A tryptophan on a beta strand sat amid other aromatic rings, with acidic loops nearby, at the binding site of the target, an SH3 domain-containing protein from Cyanophyceae. The binder was a 125-residue nanobody (VHH).

Target: MNAPVKVRVIEAYTTPYPNPVKFEVGEQVSLGQRDDEYPGWIWVTASGGKEGWAPEVLLDIDASGSRATALETYSARELNTHEEEILTVYRELNEWYWVCNADGQMGWVPIKTVTRL

Starting binder: QVQLQESGGGLVQPGGSLRLSCAASGFTSSNIIVGWFRQAPGKEREFVAASYSSYGFTNYADSVKGRFTISTDNAKNTVYLQMNSLNSGDTAVYYCAAMKPRPYVRLTESDFAYWGQGTQVTVSS

A model of the two together, with the target as the first chain:
């Protein structure tokens, strides 16, 4: 069995979005702004009114540009981290890792805040 | 169009309390991160606290956790910083600051685009 990829936190990260947006494959969402500095992210409002950033590549945007259908299930959950913490990596998207911490919590962390072991 | 105005600073004894206010205009309250920074004489401006009022969550610097509480009155577009158990290390100019949501945010000075004029807090023994 291959060993999972592990990283060590070199810079603590605190999420500005502690109530993350989520959507299911096939769900229609409303679209907001893109970011002028970080391409590939778009603001979405999912059913139930939660808002947050999602990778644009996960969305089939309609002709108006104001709505989209989700191409896959997604959660914007981010983890708060502390220096020297060890995390297990499961996915990489748009310079973020989807990770699991020692307490079994899962979420996104910025790649630039960690280093590979 | 975004404007921030702090108030509520002043002179207080050690162990005392103050409540700072930040009146904001030009925002929609649901999509704005509002924070407090402070700058002591001869020091760099440092993060104190931030609020996502639309999400009901807060973030605090370690040096103020348990002593400071950030809160919001959305009807008045006002963010408050309740400061308790003040000590001489809390003497500084306190700034209200705001940013729009970004895909990557560190809650550091460089992430905040809008700043108030500052309000002086002095803790005098």

Residues were numbered sequentially along each chain, not by an antibody scheme. All structures and outcomes here were computed predictions, not laboratory measurements. Each round was compared with the baseline, the best design up to that point.

## Round 1: Y52R/F57S

The takeaway for Y52R/F57S in CDR2 was that predicted binding deteriorated. Binder Y52 had rested against target P16 and Y17, and binder F57 against target P18. The variant had no reliable pose. Aromatic rings suit proline-rich surfaces, so their loss may have mattered, but neither mutation could be blamed alone. Both were dropped.

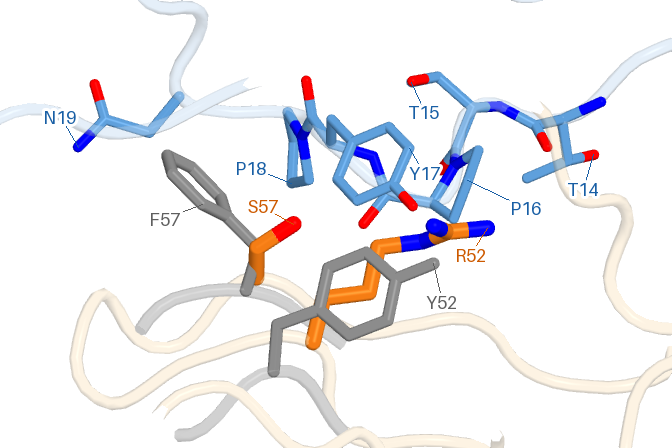
Y52R/F57S laid onto the earlier pose near target P16, Y17 and P18, with old side chains gray, new ones orange and target residues blue. Only one of the repeated predictions is pictured each time, with dashes for its possible hydrogen bonds; the text follows the consensus of the predictions, so the two can differ.

## Round 2: R102N

Modelling indicated that R102N in CDR3 weakened the interface. The arginine had formed salt bridges with target D35, D36 and E37, touched Y38, and made backbone hydrogen bonds to Y17 and W53. The variant could not be placed with confidence and was discarded. Short, neutral asparagine probably suited this acidic loop poorly.

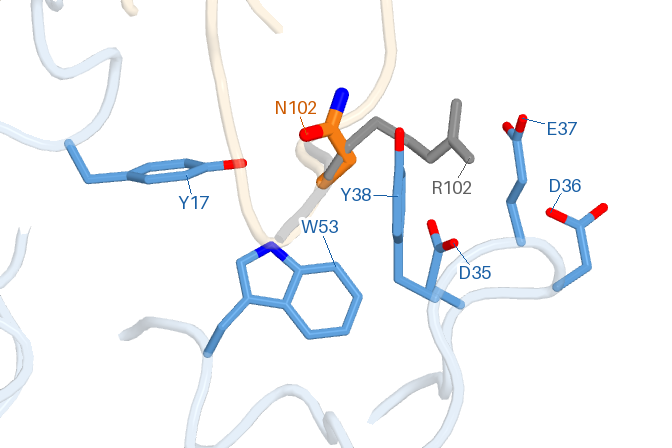
R102N laid onto the earlier pose near target D35, D36 and E37.

## Round 3: P103K

With P103K applied to CDR3, predicted binding went up. The proline had nestled among target D35, Y38, W41 and W53. Lysine kept those contacts, reached target W96, and added a salt bridge to E78 and a backbone hydrogen bond to D35. Unlike proline, lysine has a backbone NH to donate, which may have helped. Binder P101 lost contact with target Y17, and binder R102 lost its salt bridge to D35. P103K entered the baseline.

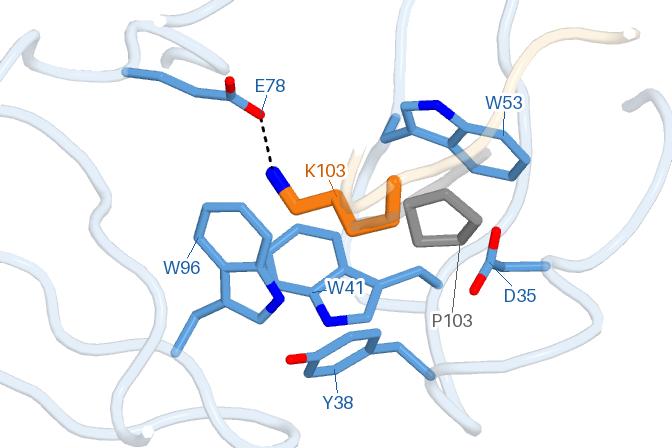
P103K with target D35, Y38, W41, W53, E78 and W96.

## Round 4: Y52V

For Y52V, the takeaway was that predicted binding held steady. Valine still touched target P16 but no longer reached Y17, suggesting that a smaller hydrophobic group sufficed here. The baseline retained Y52.

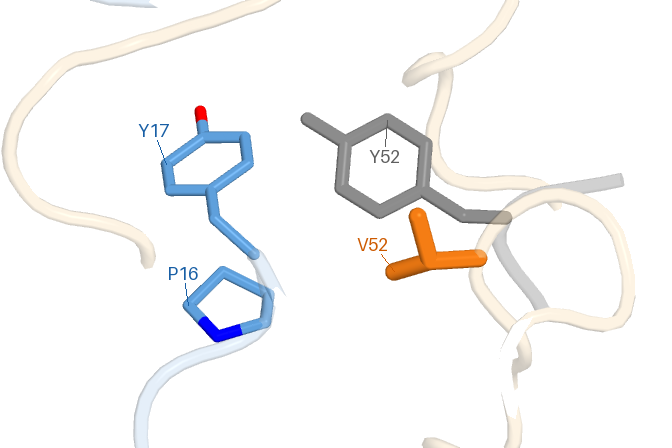
Y52V beside target P16 and Y17.

## Round 5: K103V

In the model, K103V left the strength of the interface about the same. Valine preserved the backbone hydrogen bond to target D35 and the contacts with the aromatic pocket, but lost the salt bridge to E78, which therefore appeared dispensable. Binder R102 exchanged its salt bridge to target E37 for one to D35. K103 stayed.

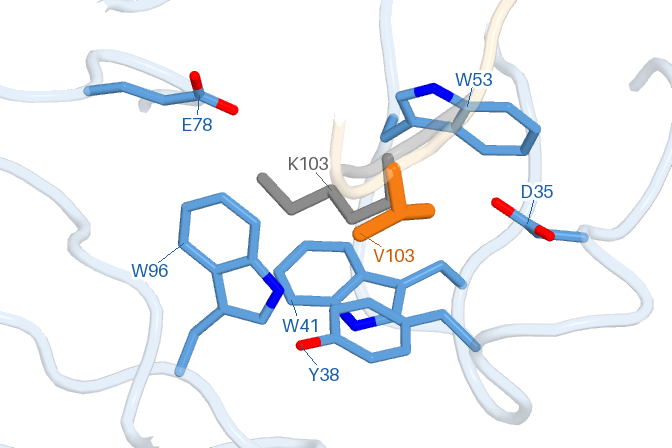
K103V with target D35, E78 and the aromatic residues Y38, W41, W53 and W96.

## Round 6: Y104F/R106V

When Y104F/R106V was introduced into CDR3, predicted binding went down. Binder Y104 had hydrogen-bonded to target E11 and lain against Y13, Y38, W96, P110 and K112. Binder R106 had paired with target E37, although it sat near the like-charged K112. No dependable pose emerged, and the pair was rejected. Losing the hydroxyl, the charge or both could have been responsible.

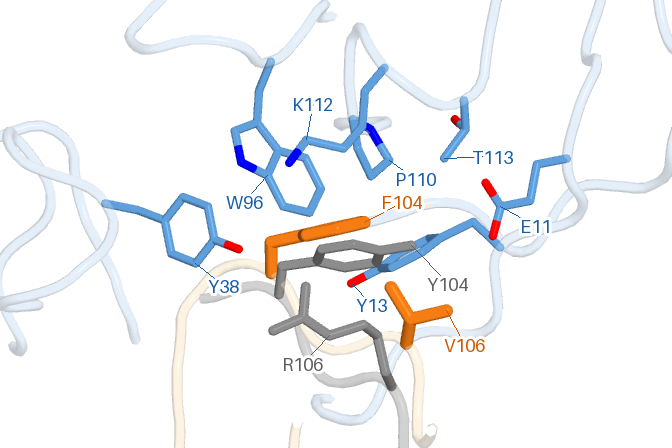
Y104F/R106V near target E11, Y13, Y38, W96, P110 and K112.

## Round 7: K100R/R102K

The result for K100R/R102K in CDR3 was improved predicted binding. Binder position 100 remained peripheral, grazing target Q33 instead of D36. Binder K102 kept the backbone hydrogen bonds to target Y17 and W53, but lacked the arginine's salt bridges to D36 and E37 in this structure. Binder Y55 gained contact with target Y17, while binder F57 lost P18. These contacts did not explain the gain, and neither mutation was tested alone. Both were carried forward.

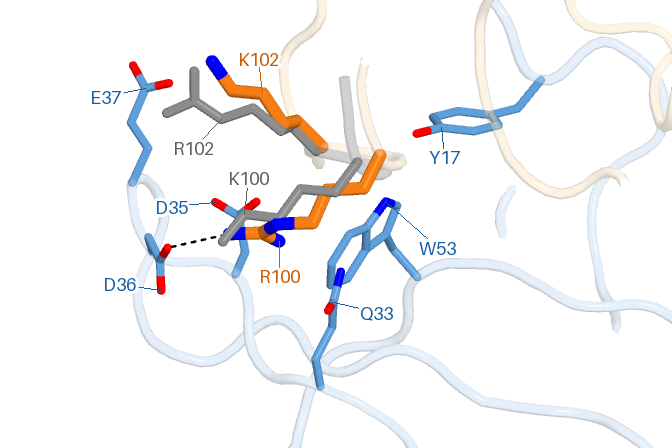
K100R/R102K with target Y17, Q33, D36, E37 and W53.

## Round 8: Y55Q

The model had Y55Q in CDR2 strengthening the interface greatly. The tyrosine had lain across target Y17, P18 and N19 and hydrogen-bonded to the backbone of E51. Glutamine kept the Y17 contact and the E51 bond, and added a backbone hydrogen bond to N19. Binder F57 regained target P18 and binder Y104 reached target T113, while binder P101 lost W43. A slimmer polar side chain may have let the loop settle more favorably. Y55Q joined the baseline.

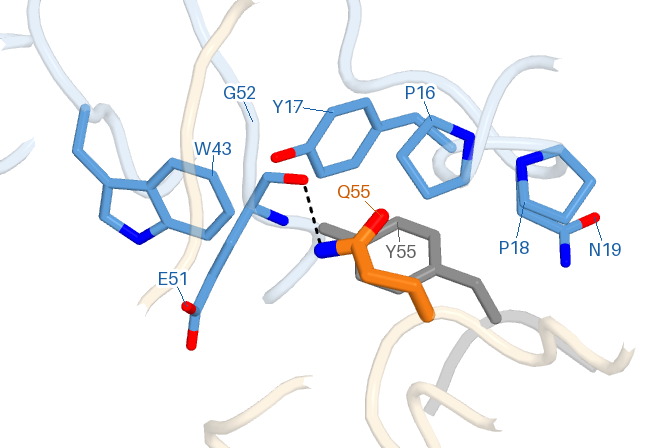
Y55Q with target Y17, P18, N19 and E51.

## Round 9: Q55W

With Q55W in place, predicted binding fell sharply. Tryptophan covered target Y17, P18, N19 and E51 and kept the backbone bond to N19, but lost the hydrogen bond to the E51 backbone. Binder P101 gained target W43, and binder Y104 traded target T113 for W96. Since tyrosine had also fared much worse than glutamine, bulky rings appeared to fit poorly despite their broader contact. Q55 was retained.

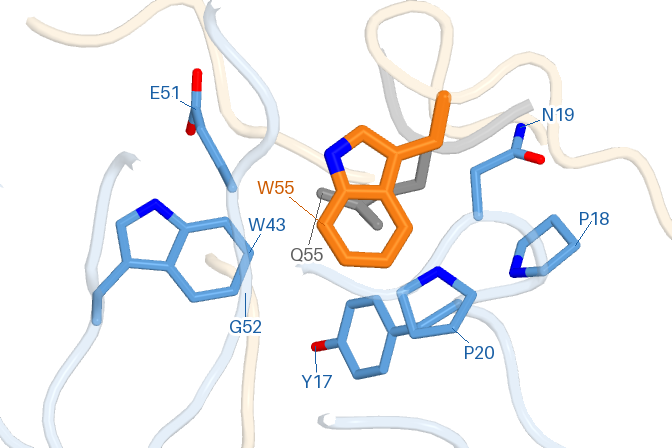
Q55W with target Y17, P18, N19 and E51.

## Round 10: K103F

The takeaway for K103F was a large deterioration in predicted binding. Phenylalanine kept the pocket contacts and the backbone bond to target D35, but not the E78 salt bridge. Binder K102 lost its backbone bond to target W53, and binder Y104 gained W96. Valine had done without the salt bridge at no evident cost, so the likelier cause was a rigid ring displacing the loop. The mutation was dropped.

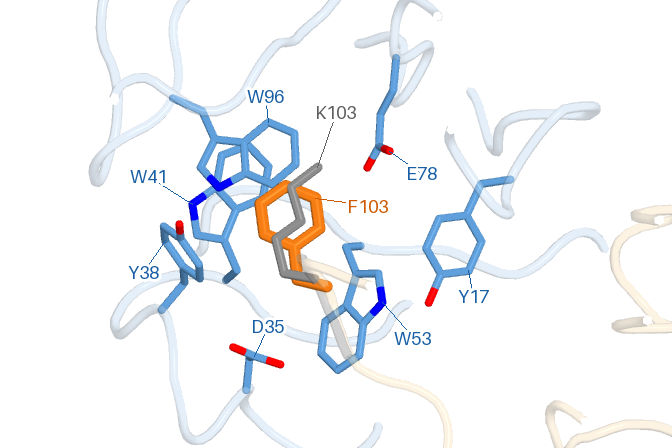
K103F with target D35, Y38, W41, W53, E78 and W96.

## Round 11: A113D

Modelling suggested that A113D in the binder's CDR3 left the interface intact. Neither alanine nor aspartate touched the target consistently, so the added charge apparently had little to act on. The baseline was unchanged.

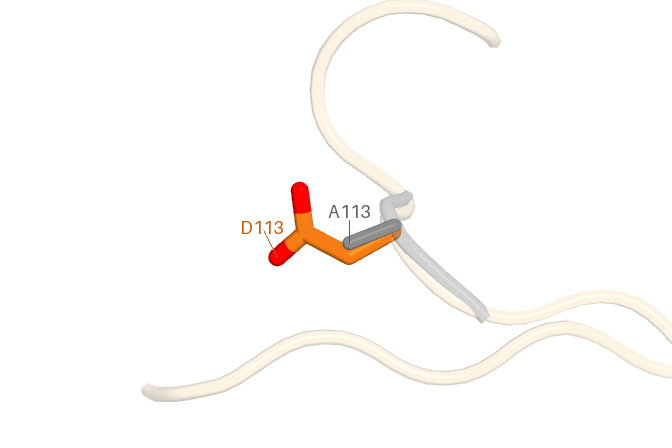
A113D, with no target residue close enough to be drawn.

## Round 12: S54A

When S54A was applied to CDR2, predicted binding stayed flat. Neither residue made lasting contact with the target. A salt bridge appeared between binder R106 and target E11 without evident benefit, and S54 was kept.

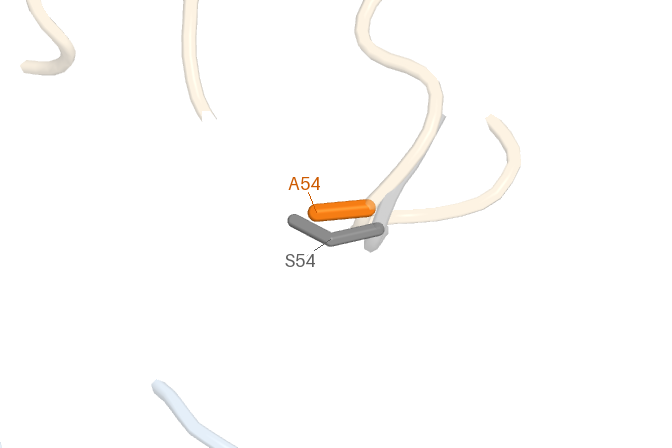
S54A, with no target residue near enough to show.

## Round 13: K103Y

For K103Y, the result was far poorer predicted binding. Tyrosine retained the backbone bond to target D35 and touched W41, W53 and W96, but lost the close fit against D35 and Y38 and the E78 salt bridge. Binder Q55 also lost its bond to the target E51 backbone. New contacts from binder Y104 to target W96 and from binder R106 to target E11 did not compensate. As with phenylalanine, the ring seemed too bulky for the pocket, and K103 remained.

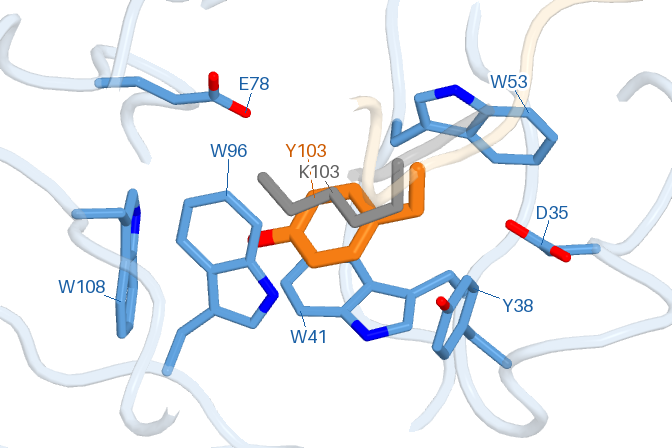
K103Y with target D35, Y38, W41, W53, E78 and W96.

## Round 14: Y104R

In the model, Y104R left the interface about as strong as before. Arginine replaced the hydrogen bond to target E11 with a salt bridge, hydrogen-bonded to Y38, and lay along Y38, W96 and P110. It gave up target Y13, K112 and T113. The gains and losses apparently balanced, and the baseline kept Y104.

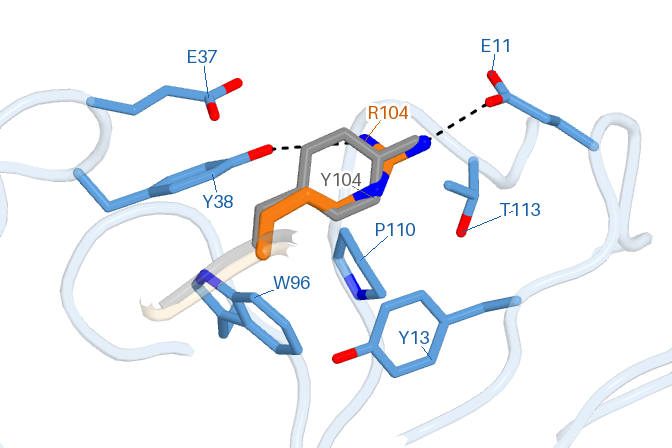
Y104R with target E11, Y13, Y38, W96, P110 and T113.

## Round 15: I32V/A113D

With I32V/A113D applied to CDR1 and CDR3, predicted binding stayed level. Neither binder position engaged the target steadily before or after, which probably accounted for the neutral result, although binder Y104 gained contact with target W96. The pair was not adopted.

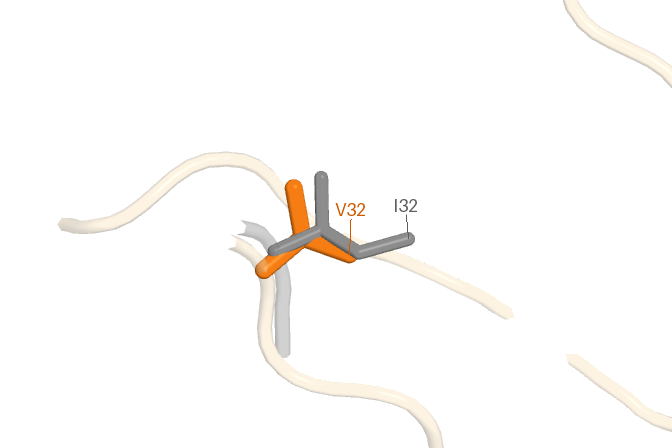
I32V, with no target residue close enough to be drawn.

## The resulting design

The best design carried Y55Q/K100R/R102K/P103K. It was predicted to bind far better than the starting nanobody, with a confidently modelled interface.

Final binder: QVQLQESGGGLVQPGGSLRLSCAASGFTSSNIIVGWFRQAPGKEREFVAASYSSQGFTNYADSVKGRFTISTDNAKNTVYLQMNSLNSGDTAVYYCAAMRPKKYVRLTESDFAYWGQGTQVTVSS

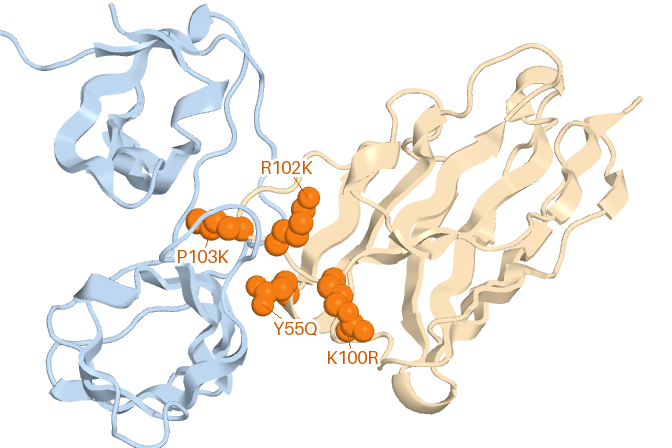
The whole final complex, with the target pale blue, the binder pale orange and side chains differing from the start as orange spheres.

The predictions favored an interface carried by binder CDR3 positions 102 to 106 and CDR2 positions 52, 55 and 57. Position 103 filled the target's aromatic pocket around W53 and suited a non-aromatic residue with a free backbone NH, either lysine or valine. Position 102 favored a long, basic side chain beside the target's acidic loop, and in the final model both K102 and R106 paired with target E37. Position 104 accepted tyrosine or arginine, each able to lie against target Y38 and P110 while bonding to E11.

In CDR2, the predictions favored slim, polar glutamine at 55, bonded to the backbone of target E51. Hydrophobic residues at 52 and 57 covered the target's stretch from T15 to P18, with valine tolerated at 52. The models disfavored aromatic rings at 55 and 103, proline at 103, asparagine at 102, and the pairs Y52R/F57S and Y104F/R106V. The mutations tried at binder positions 32, 54 and 113, which lacked steady target contact, made little predicted difference.